A surface that mixes charged side chains with exposed nonpolar ones poses a double problem: a binder must cover the nonpolar groups while compensating any charge it removes from water. The site considered here, on an EfeO-type cupredoxin-like domain-containing protein from Pseudomonadota, set acidic and basic residues beside valines and phenylalanines. The binder was an antibody Fv.

Target: MTFPKILAVAFATAVLAGAAQAADLPTFQLEMADGVLKPSRIEVPAGQRIKIEVRNTGRGAVEFESVQLRKEKVLAPGAESFVVIAPLSPGEYKFFDDFHQQAQGVIVAK

Starting Fv: VH: QVQLVQSGAEVKKPGASVKVSCKASGYTSPTDIIHWVRQAPGQGLEWMGRILVGYDNTKYAPRLQDRVTMTRDTSTSTVYMELSSLRSEDTAVYYCARQRGISMAYWGQGTTVTVSS VL: DVVMTQSPLSLPVTLGQPASISCKSSQSLDDSNRYSSLNWFQQRPGQSPRRLIYWLDDRSSGVPDRFSGSGSGTDFTLKISRVEAEDVGVYYCMQKTGQLFTFGQGTRLEIK

Here is the predicted structure of the unmutated complex.
């Protein structure tokens, strides 16, 4: 006795591909911890949507903030989150941790 | 829809303290920020401070930081502002406001505090 | 501390005419601290404040498109393209820098 096979897989693959559109974005990692950014410089492709995954590995709250990108996200200690950024023109886009103002970084779109 | 409901009006004597409550309804998050802003009669808005609700992280206006304390009770979704050593110039309407994005998007109804001898 | 200074403090306007409110910061909000944002609030008589503008020029939900924000550095402006009777009230600018928030002193808009 053999199971029907190929049609169900193809159907599921097409559905998952559509549903996973945001999950397939070029993704970049940012660690924020008590006034430290890792990395402080994030190179990204210009002209396409991107995702920055942000982790707070410190003991205090942090705030990812970019005036140029109009993004703001507060993260509790141990929290993980993300921001999705619309396609950028080539250039530099500043960000910082507003709970630790000396912690400054840059997203560089090329 | 988020709503902020504040405690009722207060009449106090100089030198006393006042504690105003602000209860959030609807969805709340431990990373929510609640601000306190006051307005003396016929005057402008004065930012007093803010609290990060889930973690008791506070920031106060430098003019007030010796007299203001903000606290929270996460089990009731309530934040408190306490102002000590009251003076007649502390007579004001006290607002709480919930931050969305970068600033105060939702405001409570205000609490009138009157300080008189 | 960043001080926000508004002008004029009192603004009588004829219905249907434009209005413009200036807000100046004591420090640049662009150059010295790229962490600042500029906001505008409206307070109608007897009401709680209402956010009009955040991120310099983004209108909050429900704010008519006759309101617009602009500016850079130390100089910022709220414009109302055509004043309506419901626009009577006091307007405040506000800046955020380093988790400190500072209001301007307010501009009272009245219909003359």
């Amino acid at each position: 006795m053999t199971f029907p096979k190929i049609l169900a897989v193809a159907f599921a693959t097409a559905v998952l591909a559509g549903a996973a559109q945001a999950a397939d974005l070029p993704t970049f990692q940012l660690e924020m911890a008590d006034g430290v950014l890792k990395p402080s410089r994030i190179e990204v492709p210009a002209g396409q949507r991107i995702k920055i995954e942000v982790r707070n590995t410190g003991r205090g709250a942090v705030e990812f903030e970019s005036v140029q990108l109009r993004k703001e996200k507060v993260l509790a200690p141990g929290a993980e989150s993300f921001v999705v950024i619309a396609p950028l023109s080539p250039g530099e886009y500043k960000f910082f941790d507003d709970f630790h103002q000396q912690a400054q970084g840059v997203i560089v779109a090329k | 829809q988020v709503q902020l409901v504040q405690s009722g009006a207060e009449v106090k004597k100089p030198g006393a303290s006042v504690k105003v409550s602000c209860k959030a309804s609807g969805y709340t998050s431990p990373t929510d920020i609640i601000h306190w802003v006051r307005q003396a009669p016929g005057q402008g808005l004065e930012w007093m401070g803010r609290i990060l609700v889930g973690y008791d992280n506070t920031k106060y206006a430098p003019r007030l930081q010796d007299r203001v304390t903000m606290t929270r009770d996460t089990s009731t979704s309530t934040v408190y502002m306490e102002l000590s050593s009251l003076r007649s110039e502390d007579t004001a309407v006290y607002y709480c406001a919930r931050q969305r994005g970068i600033s105060m998007a939702y405001w409570g109804q205000g609490t009138t505090v009157t300080v008189s001898s | 501390d960043v001080v926000m200074t508004q002008s004029p403090l009192s603004l009588p306007v004829t219905l249907g005419q434009p209005a413009s409110i200036s807000c100046k910061s004591s420090q640049s909000l662009d150059d010295s601290n790229r962490y600042s944002s500029l906001n505008w609030f409206q307070q109608r008589p007897g009401q709680s404040p209402r956010r009009l503008i955040y991120w310099l020029d983004d209108r909050s939900s429900g704010v008519p498109d006759r309101f617009s924000g602009s500016g850079s550095g130390t100089d910022f402006t709220l414009k109302i393209s055509r004043v309506e009777a419901e626009d009577v009230g006091v307007y405040y600018c506000m800046q955020k820098t380093g988790q400190l928030f500072t209001f301007g002193q307010g501009t009272r808009l009245e219909i003359k």

All structures and binding effects below were predicted by a model, and experiments might show otherwise. Residues are numbered sequentially along each chain, with antibody residues marked heavy or light. Each mutant was compared with the parent sequence, meaning the best design at that point.

The first mutation, light W55M, replaced a CDR-L2 tryptophan that lay against target E65, V67 and R70 and made a backbone hydrogen bond with R70. The result was a large predicted loss. The mutant could not be placed reliably on the target, suggesting that a flexible methionine was a poor substitute for the broad indole ring.

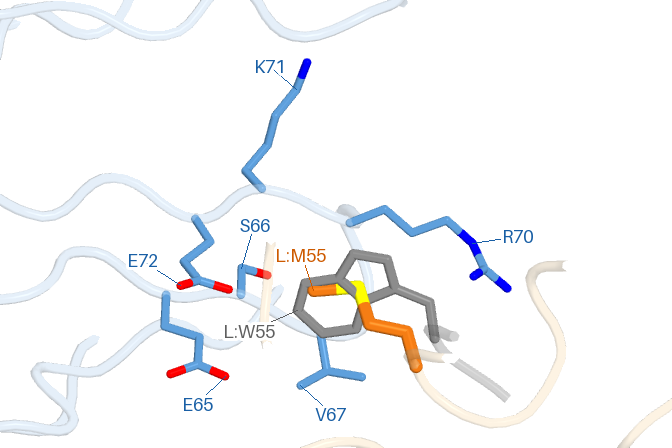
Light W55M is shown with the old side chain in gray, the new one in orange, and target E65, S66, V67, R70, K71 and E72 in blue. These views use one predicted model apiece and draw its polar contacts as dashes; a bond that most other predictions lack is treated as absent in the text.

Heavy V53L lengthened a CDR-H2 residue that had no consistent contact with the target. The calculation favored it, and it entered the parent sequence. The leucine made no steady contact either, but neighboring heavy L52 now met target F99, and light Y35 reached target K94. Heavy T31 lost target L75, and light K96 its salt bridge to target E63. The benefit was probably indirect, perhaps an adjustment of the loop.

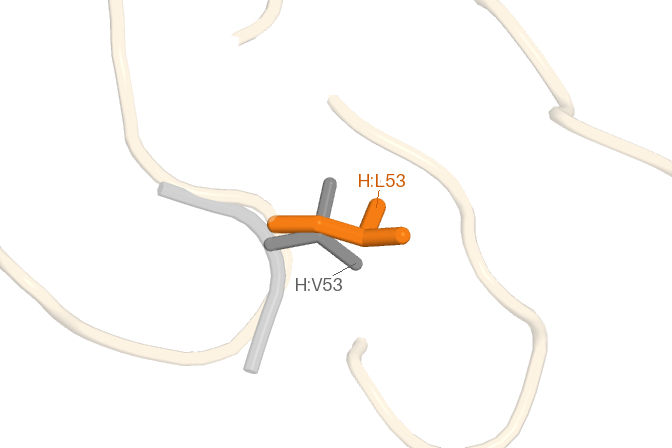
Heavy V53L is shown, with no target residue near enough to draw.

Heavy Q99N shortened a CDR-H3 glutamine that grazed target E63 and E72. It was predicted to be damaging. The asparagine had no stable contact, heavy I102 left target E72, and light Y35 left target K94 and F96. Light W55 reached target E72, and light K96 paired with target E63 and E72, but these additions apparently did not repay the lost packing.

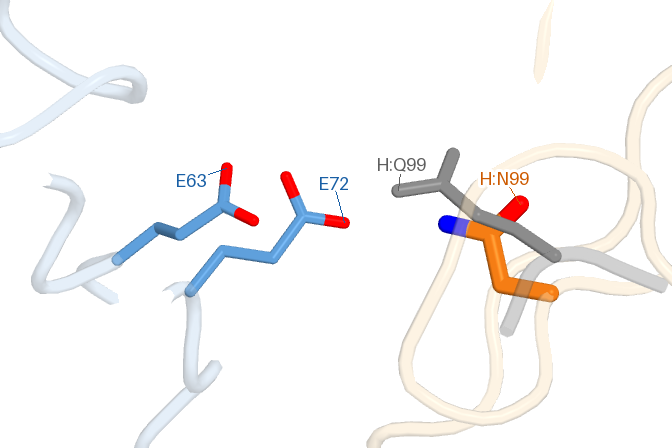
Heavy Q99N is shown beside target E63 and E72.

Heavy G101K added a side chain where glycine had only brushed target E72. This brought a predicted gain and was carried forward. The lysine itself remained marginal to E72, but heavy Q99 now hydrogen-bonded to that glutamate, while heavy I102 made a backbone hydrogen bond with it and rested against target E65. The lysine may have steadied CDR-H3 while adding positive charge near an acidic patch.

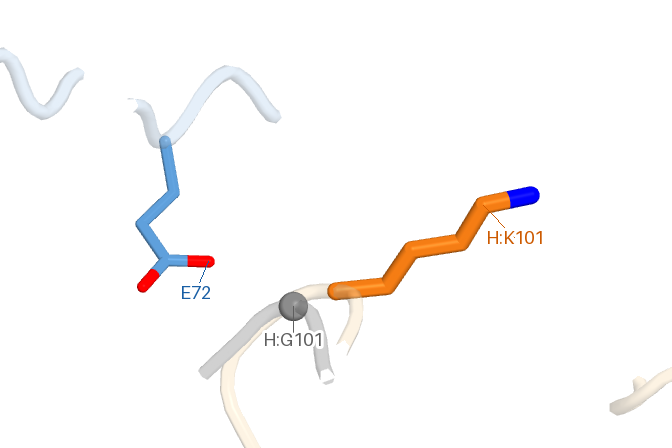
Heavy G101K is shown with target E72.

Light R34G and Y35K were introduced together in CDR-L1. The arginine had lacked a steady partner, whereas the tyrosine lay on target F96 and Q104 and hydrogen-bonded to the latter. The pair was predicted to be advantageous and joined the parent sequence. Light K35 packed against the same residues and hydrogen-bonded to the backbone of target Q101, while light G34 skimmed target V67 and F96. Lysine's hydrocarbon stem and polar tip plausibly suited this spot, although neither mutation was tested alone.

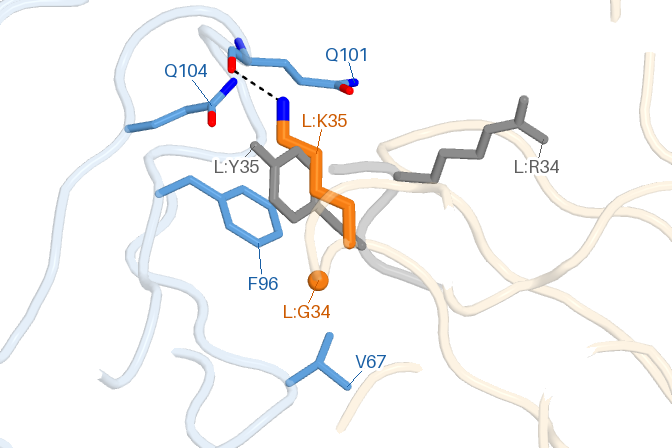
Light R34G and Y35K are shown with target V67, F96, Q101 and Q104.

Heavy I102R put a positive charge in place of the isoleucine lying across target E65 and E72. The calculation strongly disfavored it. Arginine kept those contacts and added a salt bridge to E65, but light N33 lost a hydrogen bond to target K94, and light K35 lost target F96 and Q101. Accommodating the longer side chain may have disturbed CDR-L1, costing more than the ion pair returned.

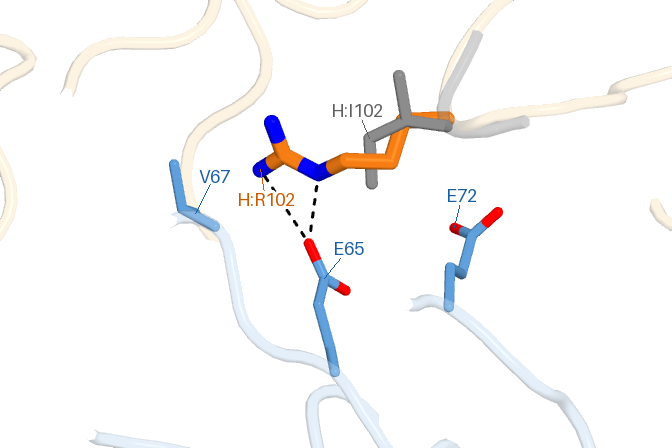
Heavy I102R is shown near target E65, V67 and E72.

Light W55Q exchanged the tryptophan, which in this parent sequence touched target V67 and R70, for a polar amide. A large predicted loss followed, and no dependable binding arrangement emerged. As with methionine, the likely deficit was a broad, rigid face to set against the valine and arginine.

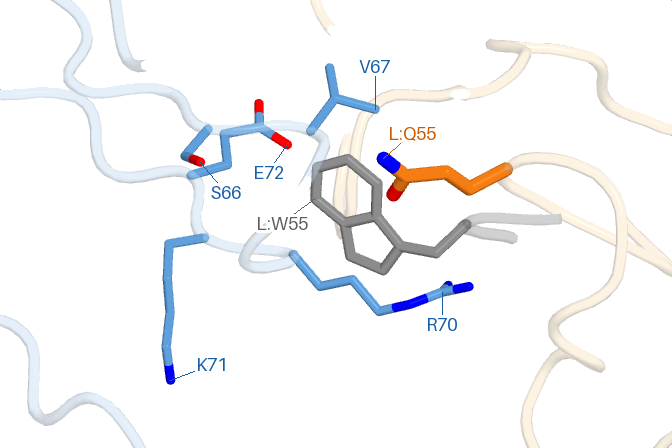
Light W55Q is shown with target S66, V67, R70, K71 and E72.

Light K35R kept the charge of the residue contacting target F96, Q101 and Q104. It was disfavored by the calculation. The arginine lay instead against target Q68, close to the positive charge of target R70. Both the lost contacts and charge repulsion may have contributed, despite the conservative look of the exchange.

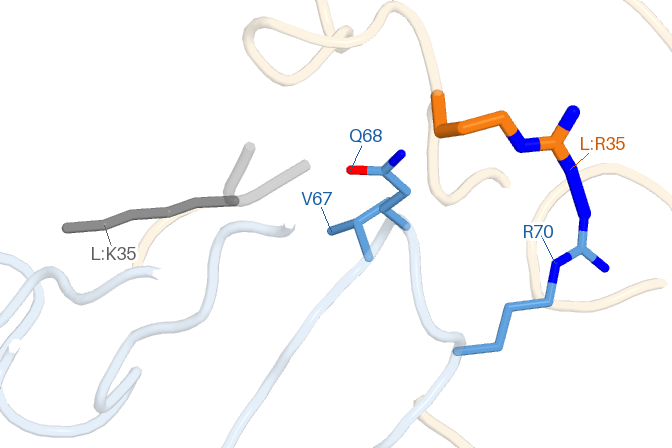
Light K35R is shown near target V67, Q68 and R70, with the parent overlaid on the mutant's pose.

Heavy L52F enlarged the leucine that rested on target F99. The mutation was predicted to be severely damaging. The ring reached target A61 and V74 as well as F99, but light N33 lost its bond to target K94, and light K35 its packing on target Q104. Extra bulk on the heavy chain probably shifted the Fv at the light chain's expense.

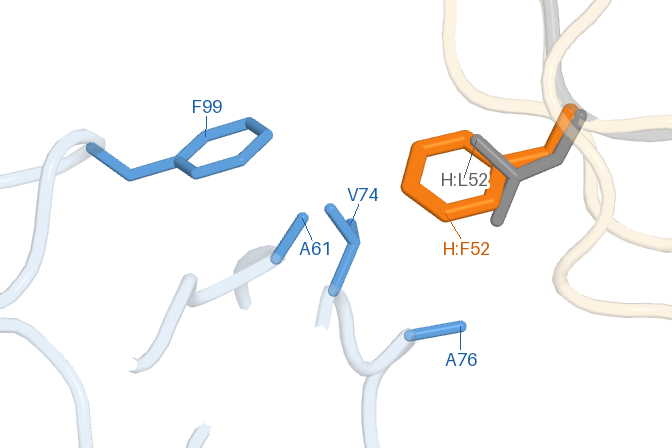
Heavy L52F is shown with target A61, V74, A76 and F99, the parent being overlaid on the mutant's pose.

Heavy T31V and light W55R together altered the CDR-H1 threonine on target V74 and A76 and the tryptophan on target V67 and R70. The predicted loss was large, and the model found no convincing complex. The earlier tryptophan replacements made light W55R the likelier cause, possibly aggravated by repulsion from target R70, but the two effects were not separated.

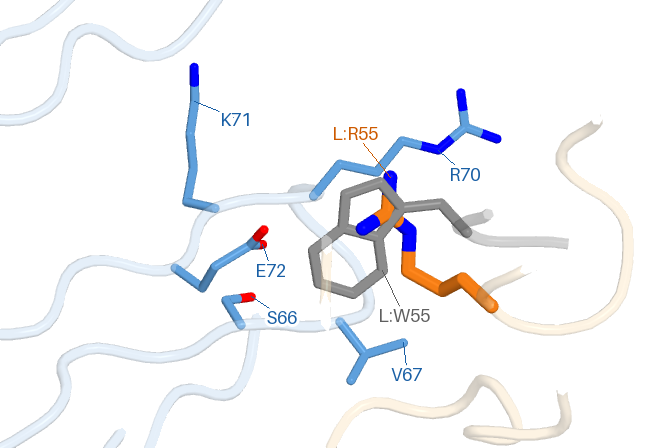
Light W55R is shown with target S66, V67, R70, K71 and E72.

Heavy T31V was next combined with heavy I102G, changing the same threonine and removing the side chain that covered target E65 and E72. This mutant was strongly disfavored by the calculation. Valine preserved the threonine's contacts, whereas glycine retained only the backbone hydrogen bond. Heavy K101 gained a backbone bond with target E72, and light K96 a salt bridge to target E63. However, CDR-L1 lost target K94, F96 and Q101, and light K35 approached the like charge of target R70. The missing isoleucine was the more plausible, though unproven, cause.

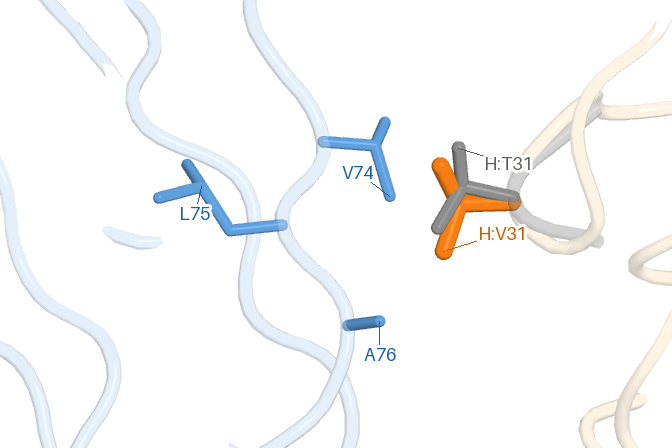
Heavy T31V is shown beside target V74, L75 and A76.

Light K35E and K96R reversed the charge beside target F96, Q101 and Q104 and replaced the CDR-L3 lysine that bridged target E65 and D98. Together they gave a large predicted loss. Light R96 paired with target E63, E65, E72 and D98, but light E35 and N33 moved to target Q68, and light D31 met target V67. Light N33 lost target K94, and heavy I102 lost target E65. Added salt bridges seemingly could not offset this rearrangement, whichever mutation drove it.

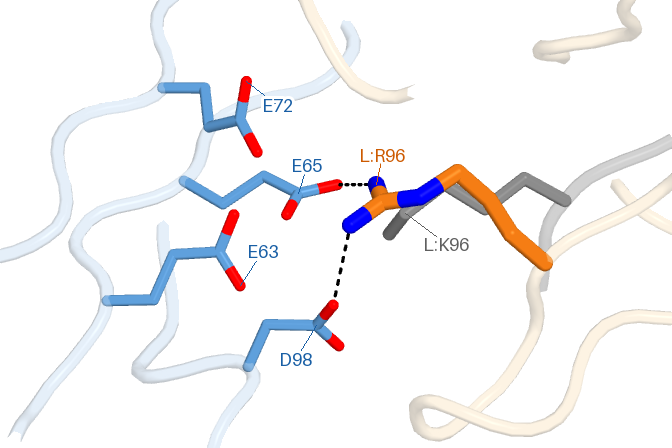
Light K96R is shown among target E63, E65, E72 and D98.

Heavy Y55N removed a CDR-H2 ring that lay over target A76 and P77. It was predicted to be highly damaging. Asparagine made only glancing contact with P77, and light Q99 no longer packed against target D98. Aromatic rings stack well on proline, and the small amide probably could not cover this nonpolar loop.

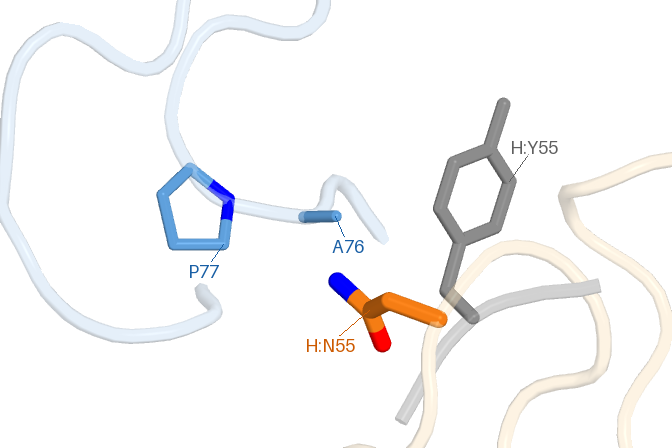
Heavy Y55N is shown with target A76 and P77, the parent being superimposed on the mutant's pose.

Light K96H changed the lysine paired with target E65 and D98. The calculation strongly disfavored the mutant and gave it no reliable placement. Histidine, shorter and mostly uncharged at neutral pH, presumably could not sustain those salt bridges.

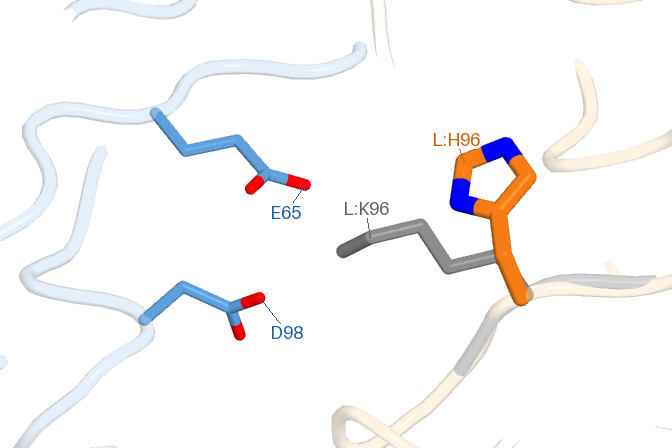
Light K96H is shown with target E65 and D98, the mutant being overlaid on the parent's pose.

Heavy I102Y substituted an aromatic ring for the isoleucine on target E65 and E72. The outcome was a large predicted loss, with no trustworthy complex to explain it. Alongside the arginine and glycine mutants, it suggested a space suited to a medium-sized aliphatic side chain.

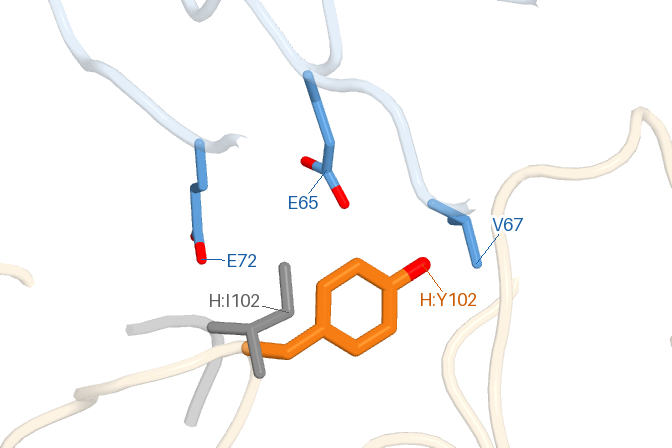
Heavy I102Y is shown near target E65, V67 and E72.

The best design carried heavy V53L and G101K with light R34G and Y35K. It showed a large predicted gain over the starting Fv, and its interface was modelled with confidence.

Final Fv: VH: QVQLVQSGAEVKKPGASVKVSCKASGYTSPTDIIHWVRQAPGQGLEWMGRILLGYDNTKYAPRLQDRVTMTRDTSTSTVYMELSSLRSEDTAVYYCARQRKISMAYWGQGTTVTVSS VL: DVVMTQSPLSLPVTLGQPASISCKSSQSLDDSNGKSSLNWFQQRPGQSPRRLIYWLDDRSSGVPDRFSGSGSGTDFTLKISRVEAEDVGVYYCMQKTGQLFTFGQGTRLEIK

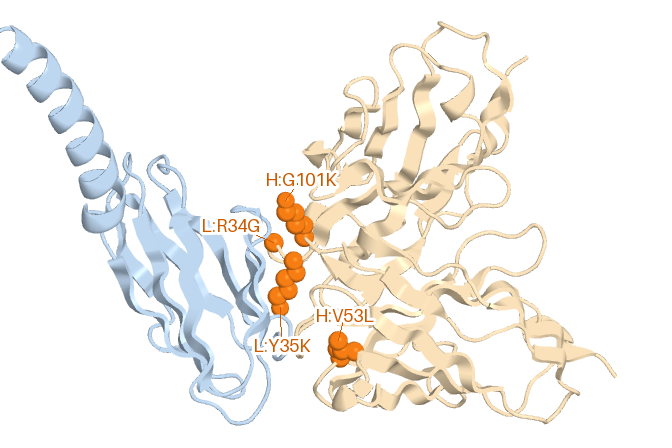
The final complex is shown with the target in pale blue, the Fv in pale orange, and the mutated side chains as orange spheres.

Against this target, the predictions favored aromatic rings at light W55, on target V67 and R70, and at heavy Y55, on target A76 and P77. They preferred moderate aliphatic side chains at heavy L52, on target F99, and heavy I102, across target E65 and E72. Heavy T31 and I33 completed the packing around target V74.

The favored polar arrangement set light K96 between target E65 and D98, and light D57 and D58 against target R70. Amides supplied hydrogen bonds: heavy Q99 to target E72, light Q99 to target E63 and D98, and light N33 to target K94 and Q104. Light K35, with G34 beside it, suited target F96, Q101 and Q104, while heavy L53 and K101 appeared to help indirectly. The predictions argued against removing either aromatic ring, shortening heavy Q99 or light K96, and resizing heavy I102. They also disfavored extra bulk or salt bridges that came at the cost of the CDR-L1 contacts.